# Reshaping a minibinder against a bacterial serine endoprotease

The surface this binder covers centres on an exposed β-strand near the target's C-terminus, bordered by loops and a short helix. The target is a serine endoprotease from Enterobacteriaceae, and the sequence shown may be just one domain of it.

Target: MNLELQQSSQSQVDSSTIFSGIEGAEMSNKGQDKGVVVSSVKANSPAAQIGLKKGDVIIGANQQPVKNIAELRKILDSKPSVLALNIQRGDSSIYLLMQ

Starting binder, 84 residues: NLKLNPEVEEFVKIAKKVKKMSEADAIKFIEKNFKRVKKAFKDFMKFIAGNRVELDAKDEDAHTLLFRANFTDKRLKELEKKSQ

Structure prediction before any mutation:
């Protein structure tokens, strides 16, 4: 039981463990390789300052598809000089740019 | 809207020009125009560090800019190492 609970608790990740520039966003896998959902954004956080909002779905980063948090982490771990998150927001797809 | 940001206009101009080139020609252009390209990229980076920048992902110019930003950064860094 405890092992299963520990494994499932990793499905929602604080963004600060991924990239400090998006600190303040809570994220989880949407499932079925459909991206990463932003479940909450703390007011006045780095994530809020760049324009992330609750309900955003991260579907790409730097022109690479993002199917889940592990893929997002790999892209961010390469420490690109410019990060462009591809966000599905309602009917719109946007890029949020950050350094 | 990126087209309305005069602070990054030079980098946008470069990115659009480089888009029309082969990879080999783009590398030569950046090398030949090193100081111009470095300044334009530095100004672009400074702008995105100080501003919320949202682009329509369906805008082909936005797509071009993002691809060329990381390409340009890589080539500038390589040229700086070469000059040492």
């Amino acid at each position: 039981m405890n092992l299963e609970l520990q494994q499932s608790s990793q499905s929602q990740v604080d963004s600060s463990t991924i990239f400090s520039g998006i600190e303040g966003a809570e994220m989880s896998n949407k499932g079925q390789d459909k991206g990463v959902v932003v479940s909450s954004v703390k007011a006045n956080s780095p994530a809020a300052q760049i324009g992330l909002k609750k309900g955003d779905v991260i579907i790409g980063a730097n022109q690479q598809p993002v199917k889940n948090i592990a893929e997002l982490r790999k892209i961010l771990d390469s420490k690109p000089s410019v990060l462009a998150l591809n966000i599905q927001r309602g009917d719109s797809s946007i890029y949020l740019l950050m350094q | 809207n990126l087209k309305l940001n005069p602070e990054v206009e030079e980098f946008v101009k470069i990115a659009k020009k480089v888009k029309k080139m082969s990879e080999a020609d783009a590398i030569k252009f950046i090398e030949k125009n090193f100081k111009r390209v470095k300044k334009a990229f530095k100004d672009f980076m400074k702008f995105i560090a100080g501003n919320r920048v949202e682009l329509d992902a369906k805008d082909e110019d936005a797509h071009t800019l993002l691809f060329r930003a990381n390409f340009t950064d890589k080539r500038l860094k390589e040229l700086e190492k070469k000059s040492q």

All structures and binding effects described here were computed, not observed.

In the starting model, the binder's strand paired with the target's backbone at Ser93, Tyr95 and Leu97. Binder helices 2 and 3 lay alongside, reaching the target's loop around Ser81 and Val82. Each round made one or more substitutions in the template, the best design so far, and compared the variant with it.

## The strand's end and the flanking helices

Round 1 tried A57N. The binder's Ala57, just past its strand, made a backbone hydrogen bond with the target's Ser93 and packed against Ser93, Ile94 and Tyr95. The result was a predicted loss. The variant could not be placed reliably, perhaps because asparagine crowded a spot suited to a methyl group.

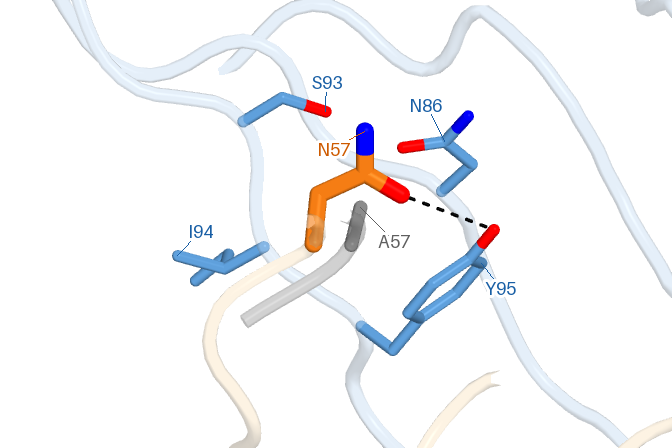
A57N near the target's Ser93, Ile94 and Tyr95, with the old side chain gray, the new one orange and target residues blue. The close-ups each come from a single predicted structure, whose polar contacts are dashed; the text follows the consensus of the predictions, so the two can differ.

In round 2, N70S replaced a helix 3 asparagine that hydrogen-bonded to the backbone of the target's Val82. This too gave a predicted loss. No dependable binding mode emerged, and serine may have been too small to fill the position.

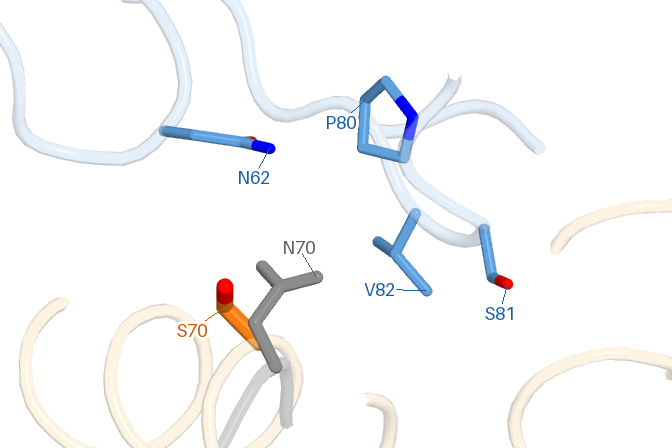
N70S beside the target's Asn62, Ser81 and Val82.

Round 3 combined F44D + M45W + D56T + K77S. The binder's Phe44 grazed the target's Val82 and Leu97, while Met45 rested on Ser81, Val82 and Gln99. Binder Asp56 brushed the target's Ser93, and Lys77 hydrogen-bonded to Ser81. A large predicted loss followed, with no trustworthy placement. A charge beside nonpolar residues could have been costly, but no substitution can be singled out.

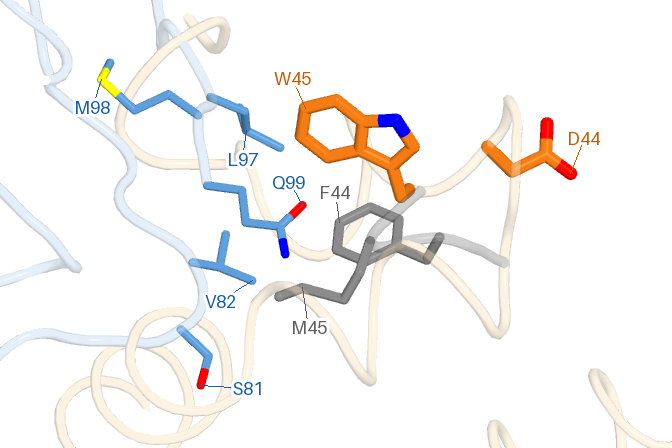
F44D + M45W laid onto the template's pose, near the target's Ser81, Val82, Leu97 and Gln99.

## Helix 2 and the loop after it

Round 4 tested R52K in the binder's loop, where arginine hydrogen-bonded to the backbone of the target's Ala48 and touched Ile50 and Gly51. Predicted binding was essentially unchanged, and the template stayed. Lysine lacked that bond but lay against the target's Gln49, Ile50 and Gly51, which may have compensated.

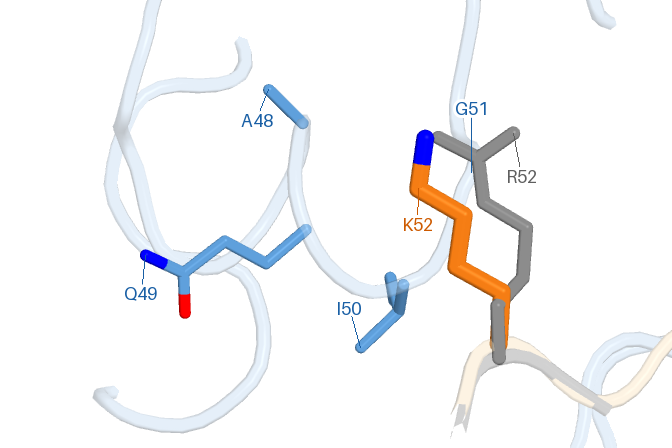
R52K beside the target's Ala48, Gln49, Ile50 and Gly51.

I48Y, in round 5, altered a helix 2 residue that leaned on the target's Val82. It brought a predicted loss. The complex became uncertain, suggesting that a rigid ring fitted poorly where isoleucine had sat.

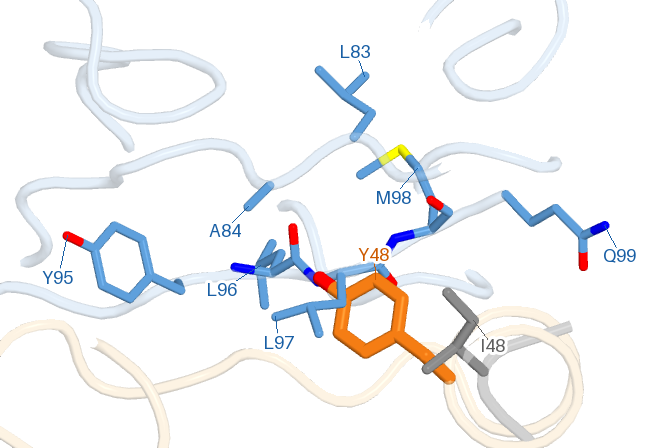
I48Y laid onto the template's pose, near the target's Tyr95, Leu97 and Met98.

## Around the target's strand

Round 6 introduced H63N in helix 3, where histidine both packed on and hydrogen-bonded to the target's Tyr95. The predicted gain made this variant the template. Asparagine kept both interactions, and its backbone bonded to the target's Gln63. Helix 2 also settled differently: Phe41, Ile48 and Ala49 met the target's Ser81, Met98 and Gln99 respectively, while Met45 left Gln99. A smaller polar side chain may have let the binder seat better.

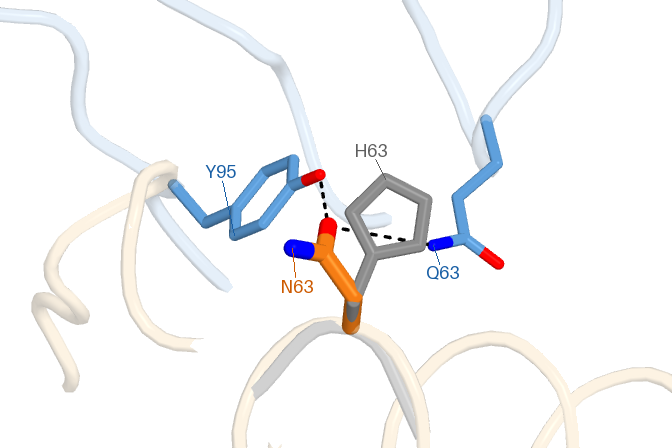
H63N with the target's Gln63 and Tyr95.

In round 7, A57V replaced the alanine lying against the target's Ser93, Ile94 and Tyr95. It produced a predicted loss. Valine kept the local contacts, but the binder's Leu55, Phe41 and Ile48 came away from the target's Tyr95, Ser81 and Met98 respectively. The extra bulk plausibly nudged the whole binder.

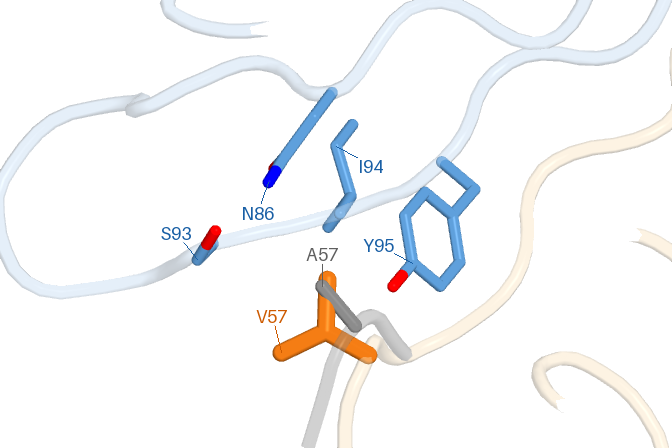
A57V against the target's Ser93, Ile94 and Tyr95.

Round 8 joined K39R + E54I + F67D + N70V. The binder's Lys39 had no lasting target contact. Its Glu54, salt-bridged to the target's Arg89 at the start, now just packed on Ile94 and Leu96. The backbone of binder Phe67 bonded to the target's Gln63, and Asn70 now bonded to and packed on the target's Asn62. Together they gave a large predicted gain, and all were carried forward.

Binder Arg39 stayed clear of the target, Ile54 covered the target's Ile94 and Leu96, Asp67 only skimmed Gln63, and Val70 rested on Asn62. Elsewhere, binder Lys77 gained a bond to the backbone of the target's Lys79, and Arg52 left Gly51. Isoleucine favors strands and suits nonpolar neighbours, so it may have helped, but its share was never isolated.

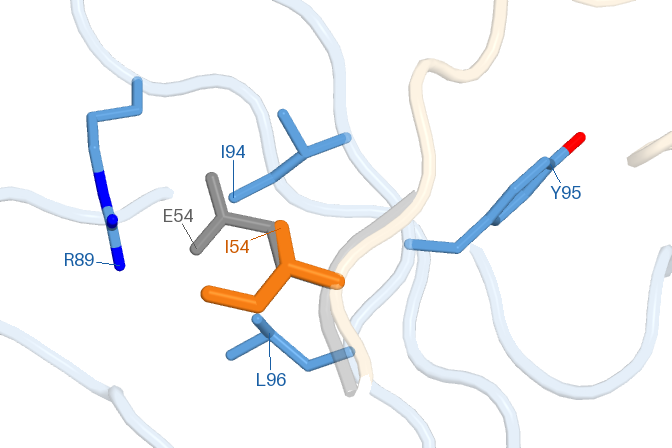
E54I among the target's Arg89, Ile94 and Leu96.

## Helix 3 and the target's Ser81 loop

Round 9 applied F44W + D67R + D73P + K77A. The binder's Phe44 lightly touched the target's Val82 and Leu97, as Asp67 did Gln63. Binder Asp73 and Lys77 both hydrogen-bonded to the target's Ser81, and Lys77 also reached Lys79's backbone. The predicted loss was large, and the binding mode unresolved. Proline disrupts helices, and neither it nor alanine offers a polar side chain, though the cause cannot be assigned.

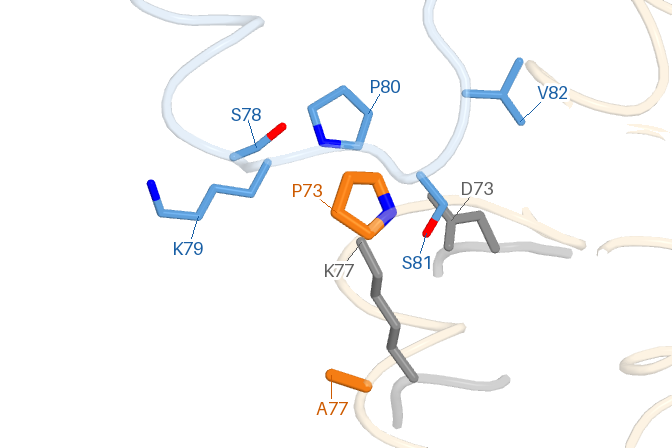
D73P + K77A laid onto the template's pose, near the target's Lys79, Pro80 and Ser81.

Round 10 made K77Y alone, replacing the lysine bonded to the target's Lys79 and Ser81. Again there was a large predicted loss. Tyrosine found no stable contact. Helix 2 shifted too: Phe41, Met45 and Ile48 gave up contacts with the target's Ser81 or Val82, while Phe44 and Met45 met Leu97. Lysine's long, flexible donor apparently helped anchor the binder to this loop.

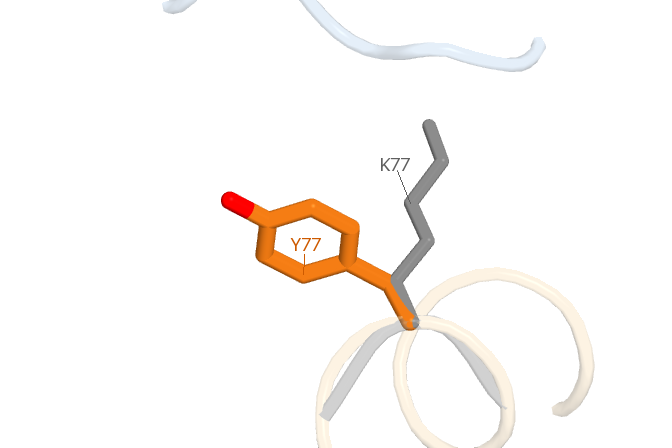
K77Y, with the old binder laid onto the new pose and no target residue close enough to draw.

## Both ends of the paired strand

F41Q + D56P + A57K + L66I made up round 11. The binder's Phe41 packed on the target's Ser81 and Val82, Asp56 grazed Ser93 and Tyr95, and Ala57 sat against Ser93 through Tyr95. Binder Leu66 nestled among the target's Gln63, Ala84, Tyr95 and Leu97. The set caused a large predicted loss, leaving no credible pose. Proline in the strand or bulk at position 57 could each have disturbed the pairing.

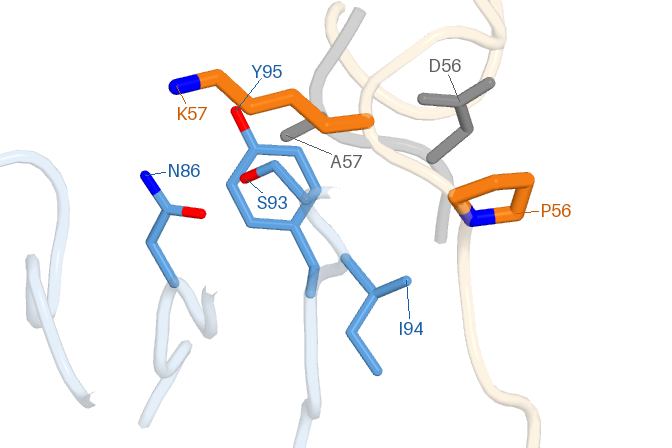
A57K + D56P near the target's Ser93, Ile94 and Tyr95.

Round 12 tried A49Y on a helix 2 alanine that touched the target's Gln99. A large predicted loss resulted. Tyrosine reached the target's Met98 instead, and helix 2 slid from Ser81 and Val82 toward Leu97. The ring probably needed room that only this movement could provide.

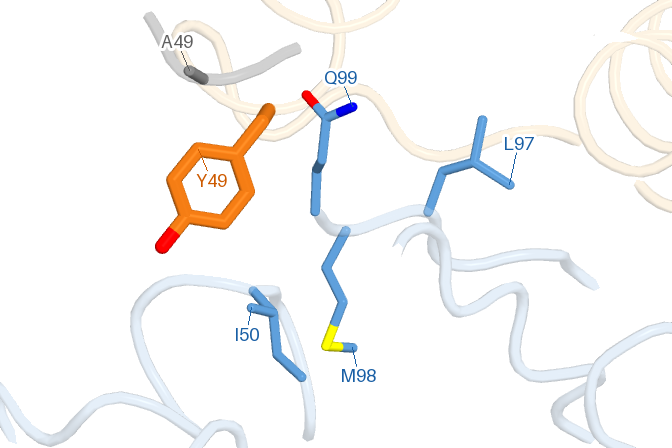
A49Y near the target's Met98 and Gln99, with the old binder laid onto the new pose.

Round 13 repeated R52K, with arginine now bonded to the backbones of the target's Ala48 and Gln49 and touching Ile50. This time the predicted loss was large. Lysine merely rested on the target's Gln49, and binder Phe41 left Ser81. Arginine's branched tip can bridge neighbouring carbonyls, which may have mattered more here than in round 4. A substitution's effect can depend on its template.

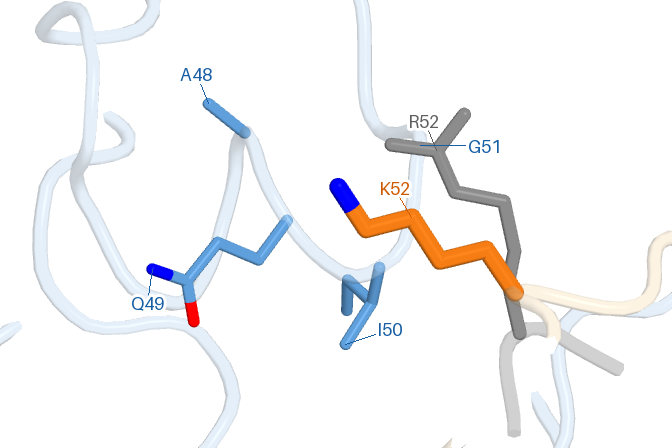
R52K near the target's Ala48, Gln49 and Ile50.

In round 14, N63V replaced the asparagine that bonded to and packed on the target's Tyr95. It led to a large predicted loss. Valine made only glancing contact with the target's Gln63 and Tyr95. Since histidine and asparagine both supplied the hydrogen bond, the position seems to need a polar partner.

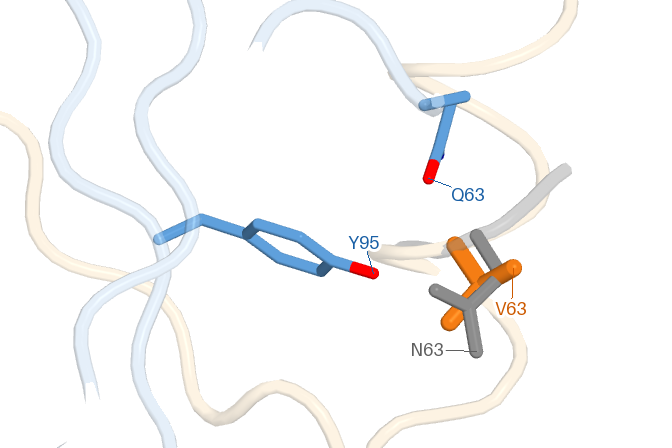
N63V beside the target's Gln63 and Tyr95.

Round 15 tested A57E on the alanine tucked against the target's Ser93, Ile94 and Tyr95. The outcome was a large predicted loss, with no reliable placement. Polar, nonpolar and charged replacements had now all fared badly, pointing to size as the likely constraint.

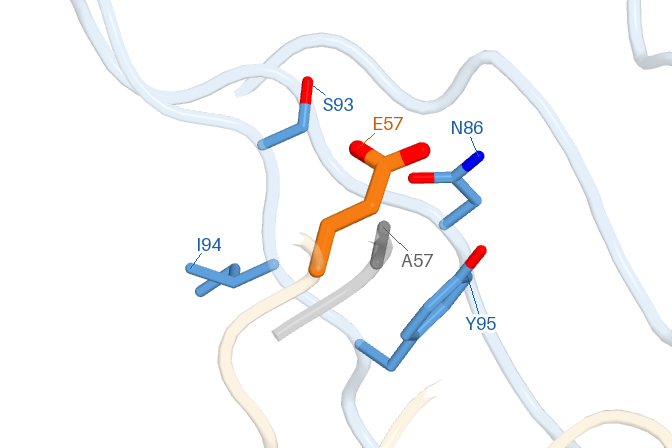
A57E near the target's Ser93, Ile94 and Tyr95.

## Helix 2 and the neighbouring strand

G50T, in round 16, changed a glycine at the end of helix 2 with no steady target contact. It registered a predicted loss. Threonine made no steady contact either, yet the helix moved from the target's Ser81 and Val82 toward Leu97 and Met98. The effect was presumably indirect, since glycine allows backbone turns that threonine resists.

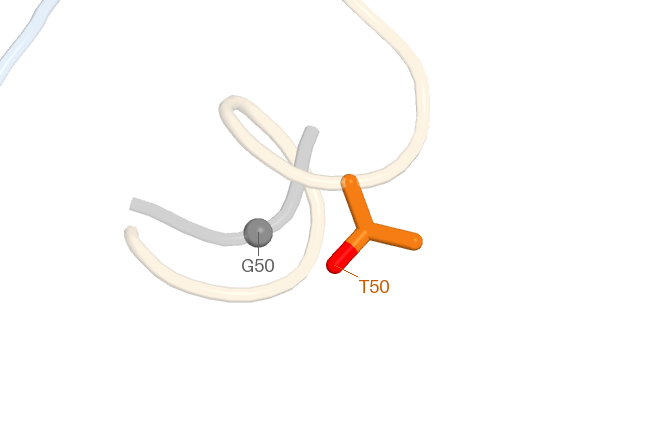
G50T, with no target residue near enough to be shown.

Round 17 made M45V, where methionine packed on the target's Ser81 and Val82. This yielded a predicted gain and became the template. Valine touched the target's Gln99 instead. A compact side chain may have fitted more easily, though the contacts alone do not explain the gain.

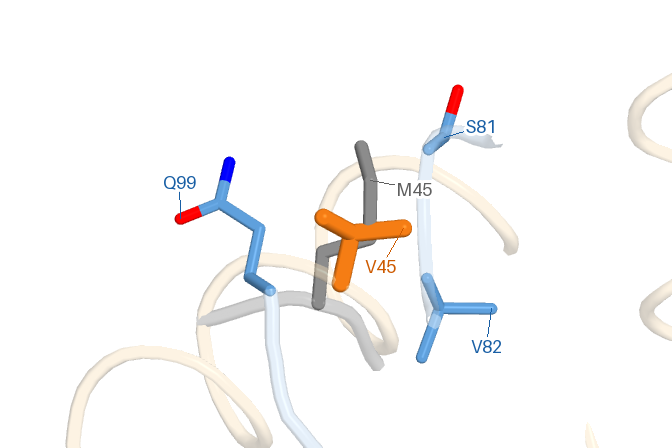
M45V with the target's Ser81, Val82 and Gln99.

Round 18 brought together R52S + I54M + A57L + V70K. The binder's Arg52 bonded to the backbones of the target's Ala48 and Gln49, and Ile54 covered Ile94 and Leu96. Binder Ala57 adjoined the target's Ser93 through Tyr95, and Val70 touched Asn62. A large predicted loss came with an uncertain pose. Removing arginine and enlarging alanine both echoed earlier losses, but their effects were not separated.

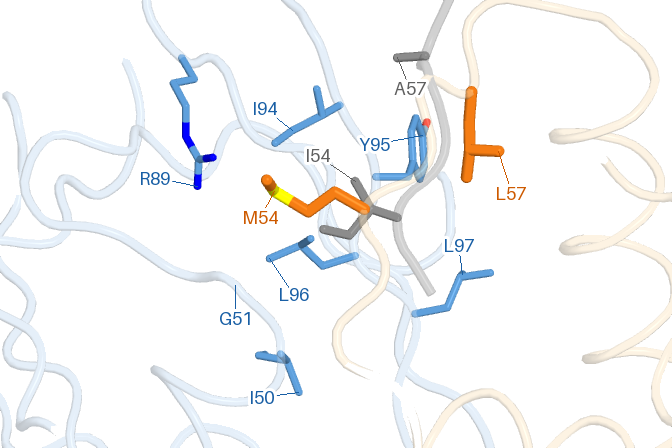
I54M + A57L near the target's Ile94, Tyr95 and Leu96.

In round 19, I48V shortened an isoleucine that spanned the target's Val82, Leu97 and Met98. The predicted loss was large. Of these, valine reached only Leu97. Binder Arg52 lost its bond to the target's Ala48 and Ala49 left Gln99, although Phe41 and Asp73 picked up contacts with the target's Val82. With tyrosine also disfavored, this site appears sensitive to size in both directions.

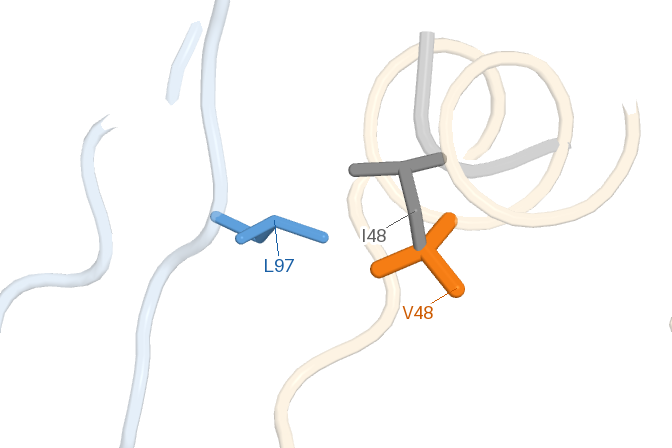
I48V beside the target's Leu97, with the old binder laid onto the new pose.

## The interface as a whole

The best design was the round 17 variant, carrying K39R + M45V + E54I + H63N + F67D + N70V. It showed a large predicted gain over the start, with a confidently modelled interface.

Final binder: NLKLNPEVEEFVKIAKKVKKMSEADAIKFIEKNFKRVKRAFKDFVKFIAGNRVILDAKDEDANTLLDRAVFTDKRLKELEKKSQ

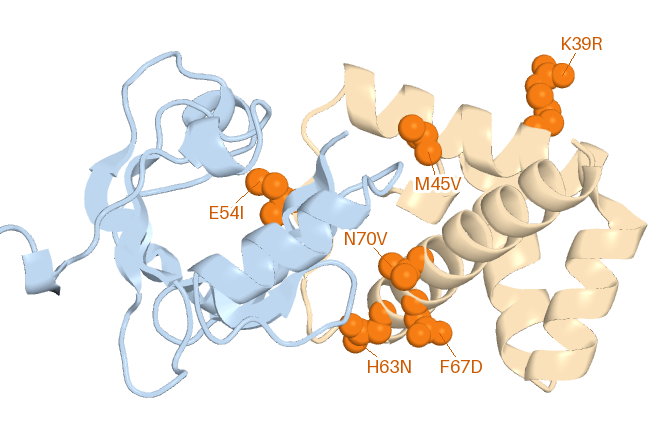
The final complex, with the target pale blue, the binder pale orange and side chains that differ from the start as orange spheres.

The predictions favor a binder whose Val53, Leu55 and Ala57 pair with the backbone of the target's Leu97, Tyr95 and Ser93, with position 57 kept small. Nonpolar packing surrounds this strand: binder Ile54 covers the target's Ile94 and Leu96, Leu66 meets Ala84, Tyr95 and Leu97, and Val70 touches Asn62. These side chains were never tested individually.

On helix 2, the models prefer isoleucine at 48, compact residues at 45 and 49, and glycine at 50, with Phe41 against the target's Ser81. At the rim they favor hydrogen-bonding side chains: binder Arg52 for the backbone of the target's Ala48 and Gln49, Asn63 for Tyr95, and Asp73 and Lys77 for the Lys79 to Ser81 loop. They disfavor enlarging binder position 57, placing aromatic rings at 48, 49 or 77, and removing the polar group at 63.